# Nanobody mutations at a mixed polar and nonpolar β-sheet

The binding site on this target, a peptidase propeptide domain-containing protein from Pseudomonadota, places glutamates, arginines and a lysine among exposed nonpolar side chains. A binder must cover this surface while paying the cost of taking water away from charged groups. All structures and binding outcomes described here are computed predictions, and none comes from an experiment.

Target sequence: MIDNDTALEIARKRAEENGWPFGEPVWIEYRPGWLGRSGRFEIETSAGMLGSKSLFEIDAATGQILSAAYIPR

Starting nanobody (VHH): QVQLVESGGGLVQPGGSLRLSCAASRSLSSFMYMGWYRQAPGKERESVASHSRFSSTYYADSVKGRFTISRDNAKNTVYLQMNSLKPEDTAVYYCTTVERGSGEISWGQGTQVTVSS

In silico complex, binder last:
């Protein structure tokens, strides 16, 4: 199972590839899986005062990006 | 495909109140973002208020203290309570969601809010 820092780096790289902002504050939470399923990391970062956000869900076992989106201001 | 239906817009005098509703075709738990945007004639669309998983509530500075986002999970509905309305709040208001998994952003058709004396 990957740790928080690994999940954050995966998300940061995807944001960089897409030209999405990825800066402080950054929220991360691990959500455990159920019966035989791996959990996931939920990551949210804000691009400052304008209400834009980058949002991610990352598989905790594989590091696969399950969800990724950018919400513009 | 998610469908979003806004209602509750209308014509109101300055200082008045309106409550916008956005009925979603899916459970609100299927979204990682729910929010409201607005666009006035000749202006860029802007985020007004939103609710996401971590930063529970965002408000644009121009509406803080006057607008409140809320939801009713049982009805799959997101609300925007708008108080102390000003002519500057005149715009089409859009409900917006981001679906978990696909990351797909969905927009409603919009509801007109007009604040005029």
């Amino acid at each position: 199972m990957i740790d928080n820092d690994t999940a954050l780096e995966i998300a940061r790289k995807r944001a960089e590839e897409n030209g999405w902002p990825f800066g402080e504050p950054v929220w991360i939470e691990y959500r455990p899986g159920w019966l035989g399923r791996s959990g996931r990391f939920e990551i949210e970062t804000s691009a400052g005062m304008l209400g834009s956000k980058s949002l991610f869900e990352i598989d905790a076992a594989t590091g696969q990006i399950l969800s990724a989106a950018y919400i513009p201001r | 495909q998610v469908q979003l239906v806004e209602s509750g817009g209308g014509l109101v005098q300055p200082g008045g109140s309106l409550r916008l509703s956005c009925a979603a075709s899916r459970s609100l738990s299927s979204f990682m973002y729910m929010g409201w945007y607005r666009q006035a004639p000749g202006k860029e669309r802007e985020s007004v208020a939103s609710h996401s998983r971590f930063s529970s509530t965002y408000y644009a500075d121009s509406v803080k203290g006057r607008f409140t986002i809320s939801r009713d999970n049982a009805k799959n509905t997101v609300y925007l309570q708008m108080n102390s309305l000003k002519p500057e709040d005149t715009a089409v208001y859009y409900c917006t969601t981001v679906e978990r998994g696909s990351g797909e952003i969905s927009w409603g058709q919009g509801t007109q809010v007009t604040v005029s004396s």

Numbering is sequential along each chain and follows no antibody scheme. At the start, the binder's CDR2 lies against target Trp27, Glu42 and Glu44, while CDR1 covers target Leu55. CDR3 reaches target Glu57, and framework Tyr37 meets the target's C-terminal end. Each variant is made from, and compared with, the best design so far, called the parent.

## The three CDRs on the sheet

The first variant combines M32S and S55R. Binder Met32 rests on target Leu55 and Ser67, and binder Ser55 hydrogen-bonds to target Glu44. The pair is predicted to bind worse and is dropped. The new serine only grazes target Leu55, and the arginine finds no stable partner, so either lost interaction could be responsible.

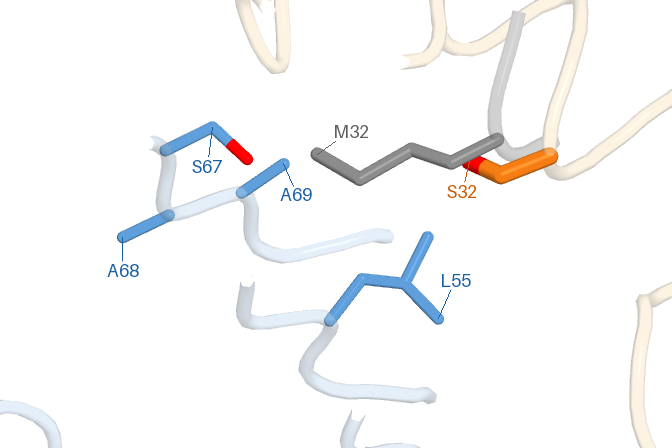
M32S is shown near target Leu55 and Ser67, with the old side chain gray, the new one orange and target residues blue. Throughout, dashed lines are the polar contacts of just the one model drawn; the text follows the consensus of the predictions, so the two can differ.

R53Y and R100G replace two binder arginines that form salt bridges with target Glu42 and Glu57, respectively, while lying near target arginines. Predicted binding is reduced, and the parent stays. The tyrosine contacts target Glu42, Glu44, Leu55 and Glu57, whereas the glycine hardly reaches Glu57. These contacts may not repay the loss of two salt bridges.

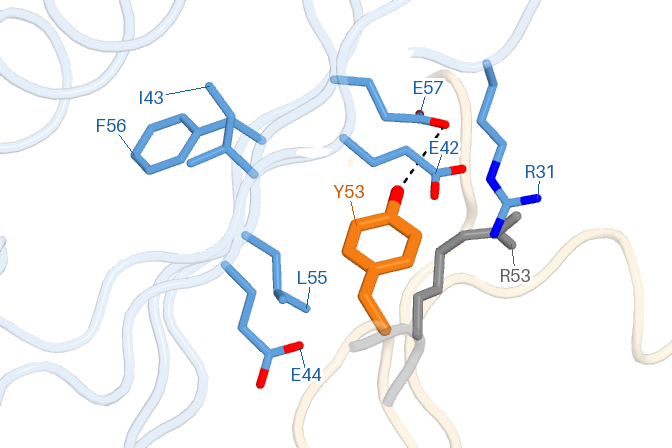
R53Y is shown with target Arg31, Glu42, Glu44, Leu55 and Glu57.

S102T and E104R alter two CDR3 residues with no lasting target contact. Predicted binding is essentially unchanged, and neither is kept. The threonine brushes target Leu66 and Ser67, and the arginine remains unengaged, which probably explains why a charge reversal matters so little.

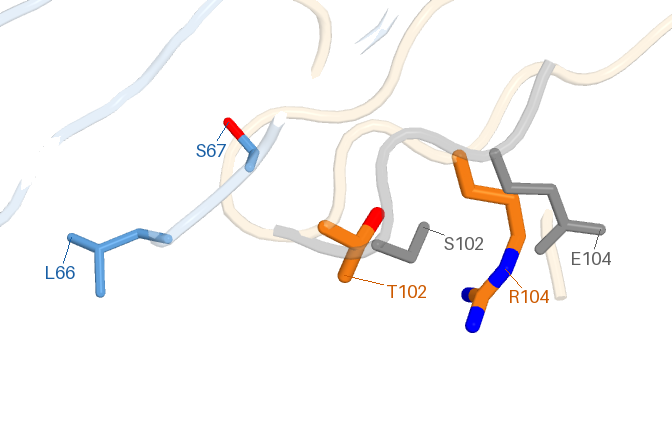
S102T and E104R are shown with target Leu66 and Ser67.

Y33L changes a CDR1 tyrosine lying against target Lys53, Leu55 and Ile71. It is predicted to be tolerated, without a gain, so the tyrosine stays. Leucine covers the same residues, suggesting that this position needs nonpolar bulk more than an aromatic ring.

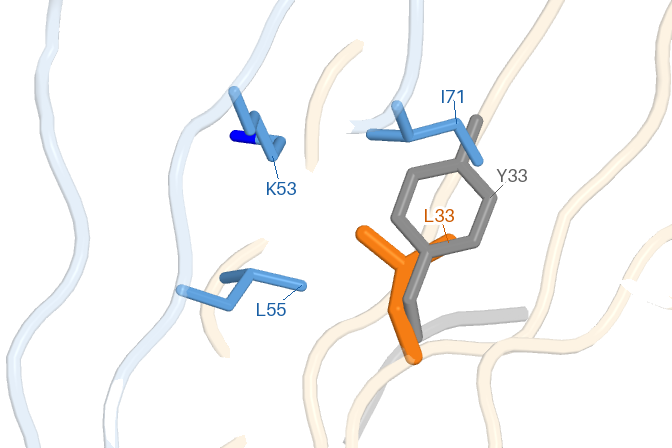
Y33L is shown against target Lys53, Leu55 and Ile71.

M32L and F54L change the binder methionine over target Leu55 and Ser67, and the CDR2 phenylalanine on target Trp27, Ile28, Glu29, Glu42 and Glu44. The result is a predicted gain, and this variant becomes the parent. Binder Leu32 leans on target Glu57. Binder Leu54 keeps most of the ring's contacts and adds target Ile43 and a backbone hydrogen bond to Glu44. Leucine may let CDR2 settle closer to the sheet, although neither mutation can be credited alone.

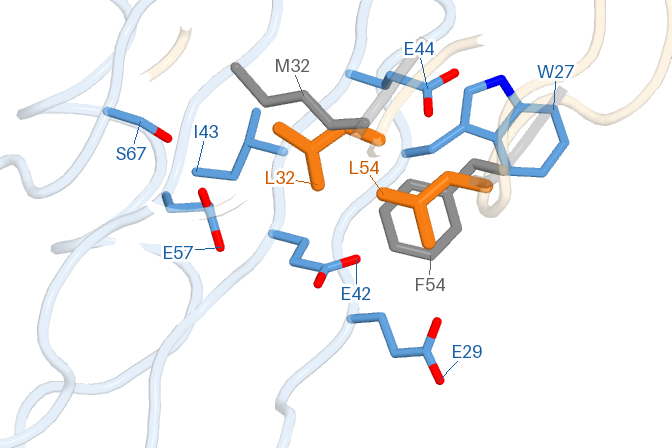
F54L and M32L are shown with target Trp27, Glu29, Glu42, Glu44 and Glu57.

## CDR2 and the target's loop and acidic strands

Y58D replaces a CDR2 tyrosine that covers target loop residues Leu50 and Gly51. The predicted effect is negative, and the tyrosine is retained. Aspartate still touches target Leu50 and forms a salt bridge with target Lys53, but leaves Gly51. The ion pair probably cannot offset the lost ring surface and the cost of desolvating a carboxylate.

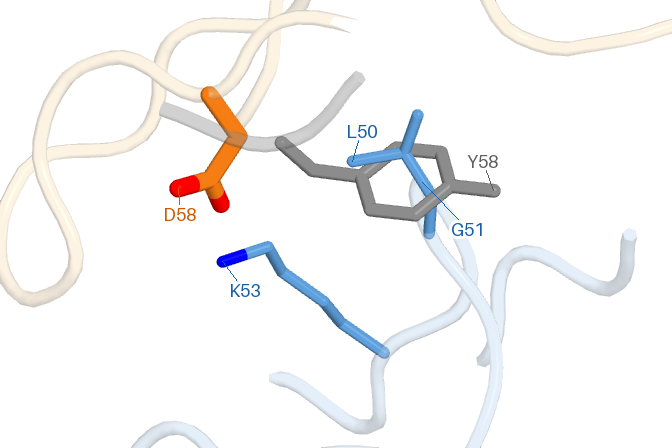
Y58D is shown beside target Leu50, Gly51 and Lys53.

R53N and L54K change adjacent CDR2 residues. The arginine pairs with target Glu29 and Glu42 near target Arg31, and the leucine spans the patch between target Trp27 and Glu44. This variant is predicted to bind about as well as the parent and is not adopted. The asparagine takes up contacts with target Trp27 and Glu44, and the lysine pairs with Glu29. Hydrogen bonds to target Glu44 and Lys53 pass from binder Ser55 to Ser56, so a rearrangement may compensate for the missing leucine.

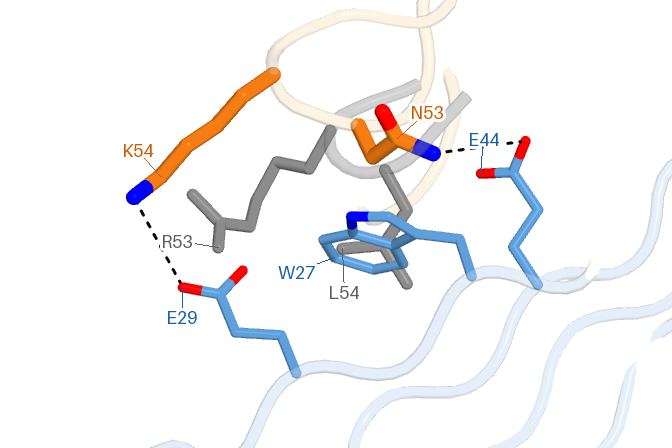
L54K and R53N are shown with target Trp27, Glu29 and Glu44, with the old binder laid onto the new pose.

## CDR3 around target Glu57

R100S shortens a CDR3 arginine that, in this parent, forms a salt bridge with target Glu42 close to target Arg31. Predicted binding is improved, and the mutation is carried forward. The serine hydrogen-bonds to target Glu57. A short neutral donor plausibly engages this acidic surface without bringing positive charge near the target's arginines.

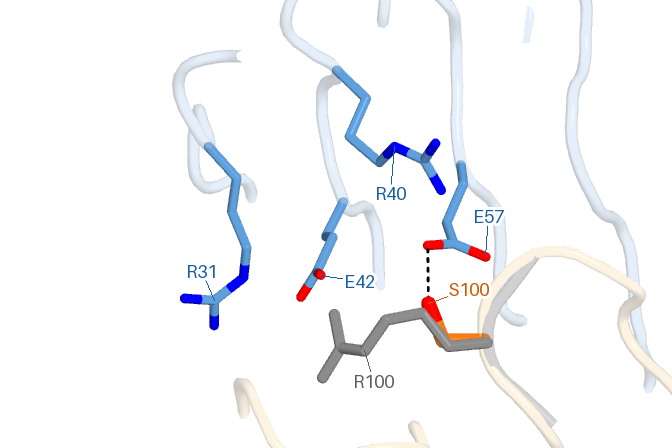
R100S is shown among target Arg31, Arg40, Glu42 and Glu57.

S100N exchanges that serine, with its bond to target Glu57, for asparagine. This gives a predicted loss, and serine stays. The amide makes only slight contact with Glu57, so the length and geometry of the donor appear to matter as well as its polarity.

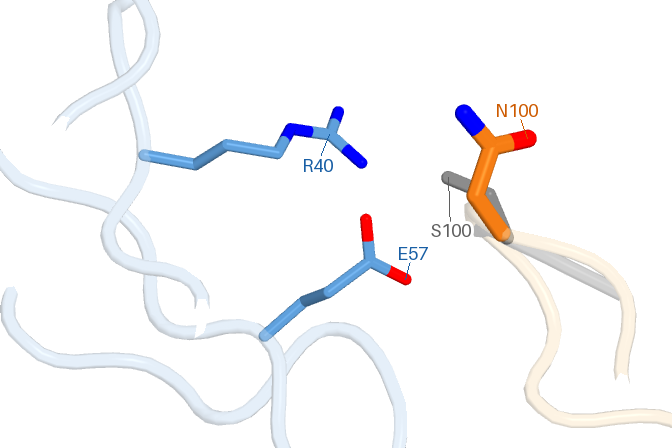
S100N is shown near target Arg40 and Glu57.

G103P replaces a CDR3 glycine that skims target Ser67 and Ala69. It is predicted to be damaging and is discarded. Proline adds little contact, while binder Tyr37 and Val98 lose their packing on target Ile71, and binder Tyr58 leaves target Leu50. A restricted backbone may alter how the whole nanobody sits.

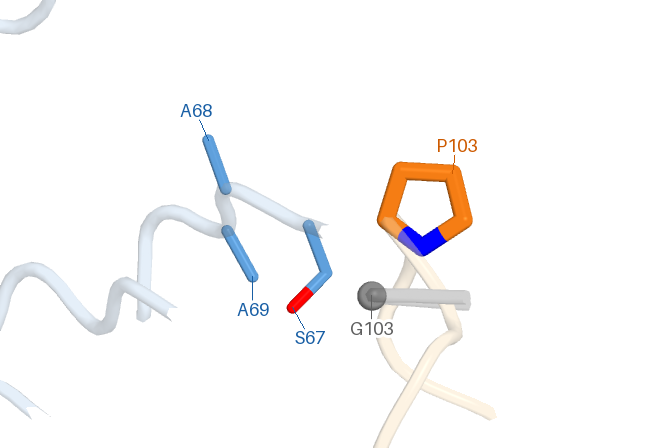
G103P is shown alongside target Ser67, Ala68 and Ala69.

G101P alters the CDR3 glycine whose backbone hydrogen-bonds to target Glu57. The variant is predicted to bind worse, so the glycine remains. Proline makes only glancing contacts with target Arg40, Glu57, Leu66 and Ser67, and the bond disappears. Its lack of a backbone NH is a likely cause.

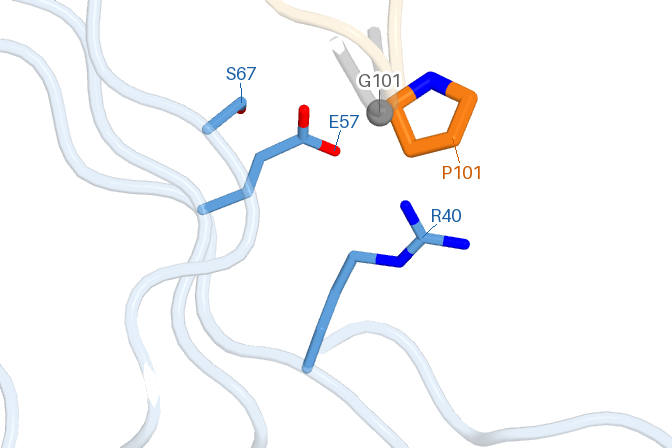
G101P is shown with target Arg40, Glu57 and Ser67.

## The surface around target Glu44

S52T adds a methyl group to a CDR2 serine that hydrogen-bonds to target Glu44. The predicted effect is neutral, and the parent stands. Threonine preserves the bond and also packs against Glu44, while binder Arg53 loses its packing on target Glu42. These small changes may cancel.

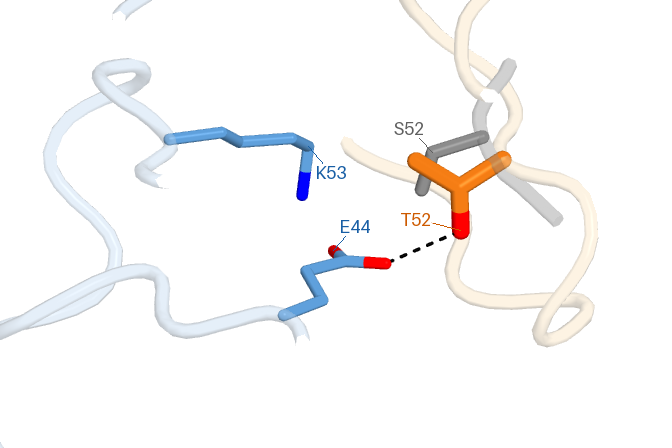
S52T is shown with target Glu44 and Lys53.

L32R puts a charge in place of the CDR1 leucine resting on target Leu55 and Glu57. Predicted binding is about the same, and leucine is kept. The arginine retains that packing, forms salt bridges with target Glu44 and Glu57, and bonds to the backbone of target Ile43 and Phe56. However, binder Ser100 loses its bond to Glu57, so competition and the cost of burying charge may absorb the benefit.

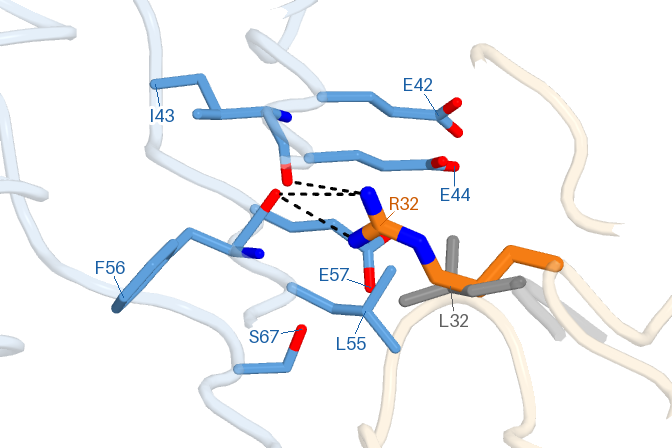
L32R is shown among target Ile43, Glu44, Leu55, Phe56 and Glu57.

S52A removes the hydroxyl through which binder Ser52 bonds to target Glu44. The mutation is predicted to be advantageous and joins the parent. Alanine itself scarcely meets the target, but the backbone of binder Arg53 now bonds to Glu44, and binder Tyr33 gains contact with target Leu55. Removing the hydroxyl, which threonine retains, may free the glutamate to engage the CDR2 backbone.

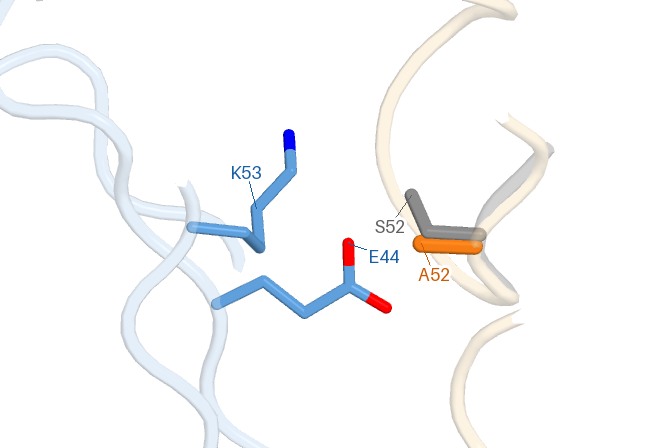
S52A is shown with target Glu44 and Lys53.

L54S and Y58A shrink two CDR2 side chains: the leucine between target Trp27 and Glu44, and the tyrosine over target Leu50 and Gly51. Predicted binding is reduced, and both mutations are dropped. The serine touches target Trp27 and bonds to Glu44, but leaves Ile28, Glu29 and Glu42. The alanine contacts target Met49 and Leu50. Reduced nonpolar coverage at either site could explain the result.

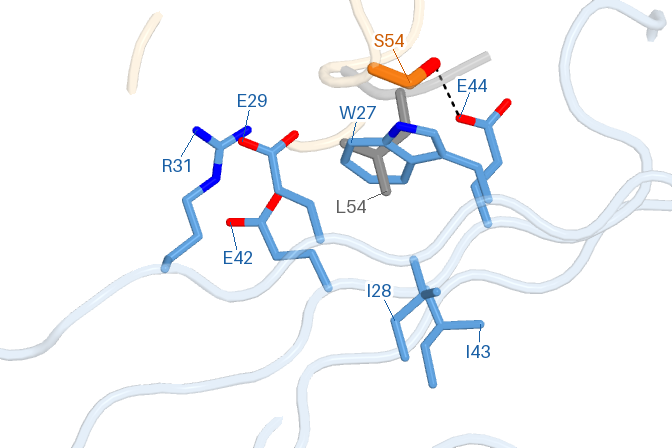
L54S is shown with target Trp27, Ile28, Glu29, Glu42 and Glu44.

L54A alone trims the same binder leucine, which contacts target Trp27, Ile28, Glu29, Glu42 and Glu44. The predicted loss is large, and leucine remains. Alanine only grazes the patch, and its backbone no longer bonds to target Glu44. Unlike serine or lysine, it offers no polar interaction in exchange for the lost packing, which may explain the severity, though those two appear only alongside other mutations.

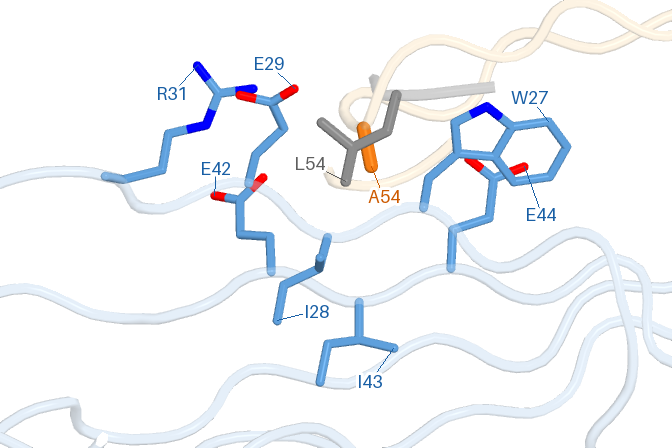
L54A is shown with target Trp27, Ile28, Glu29, Glu42 and Glu44.

## The whole interface

The best design carries M32L, S52A, F54L and R100S. It is predicted to bind far better than the starting nanobody, and its interface is modelled with confidence.

Final sequence: QVQLVESGGGLVQPGGSLRLSCAASRSLSSFLYMGWYRQAPGKERESVASHARLSSTYYADSVKGRFTISRDNAKNTVYLQMNSLKPEDTAVYYCTTVESGSGEISWGQGTQVTVSS

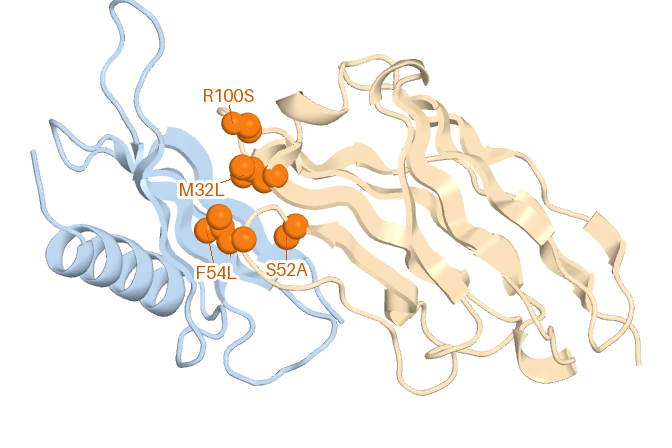
The final complex is shown with the target pale blue, the binder pale orange and the side chains that differ from the start as orange spheres.

The predictions favor nonpolar coverage combined with short, neutral hydrogen-bond donors to the target's glutamates. Coverage comes from binder Leu54 beside target Trp27, binder Tyr58 on target Leu50 and Gly51, and binder Tyr37 on target Ile71 and Pro72. Over target Leu55, sizeable side chains suit binder positions 32 (leucine or arginine) and 33 (tyrosine or leucine). Target Glu44 is best met by the CDR2 backbone and binder Ser55, with alanine at position 52, and target Glu57 by binder Ser100 and the Gly101 backbone.

The predictions disfavor a small side chain at binder position 54, aspartate at 58, asparagine or arginine at 100, and proline at 101 or 103. New salt bridges from positions 32 and 58 bring no predicted gain, so an ion pair should be weighed against the contacts it displaces.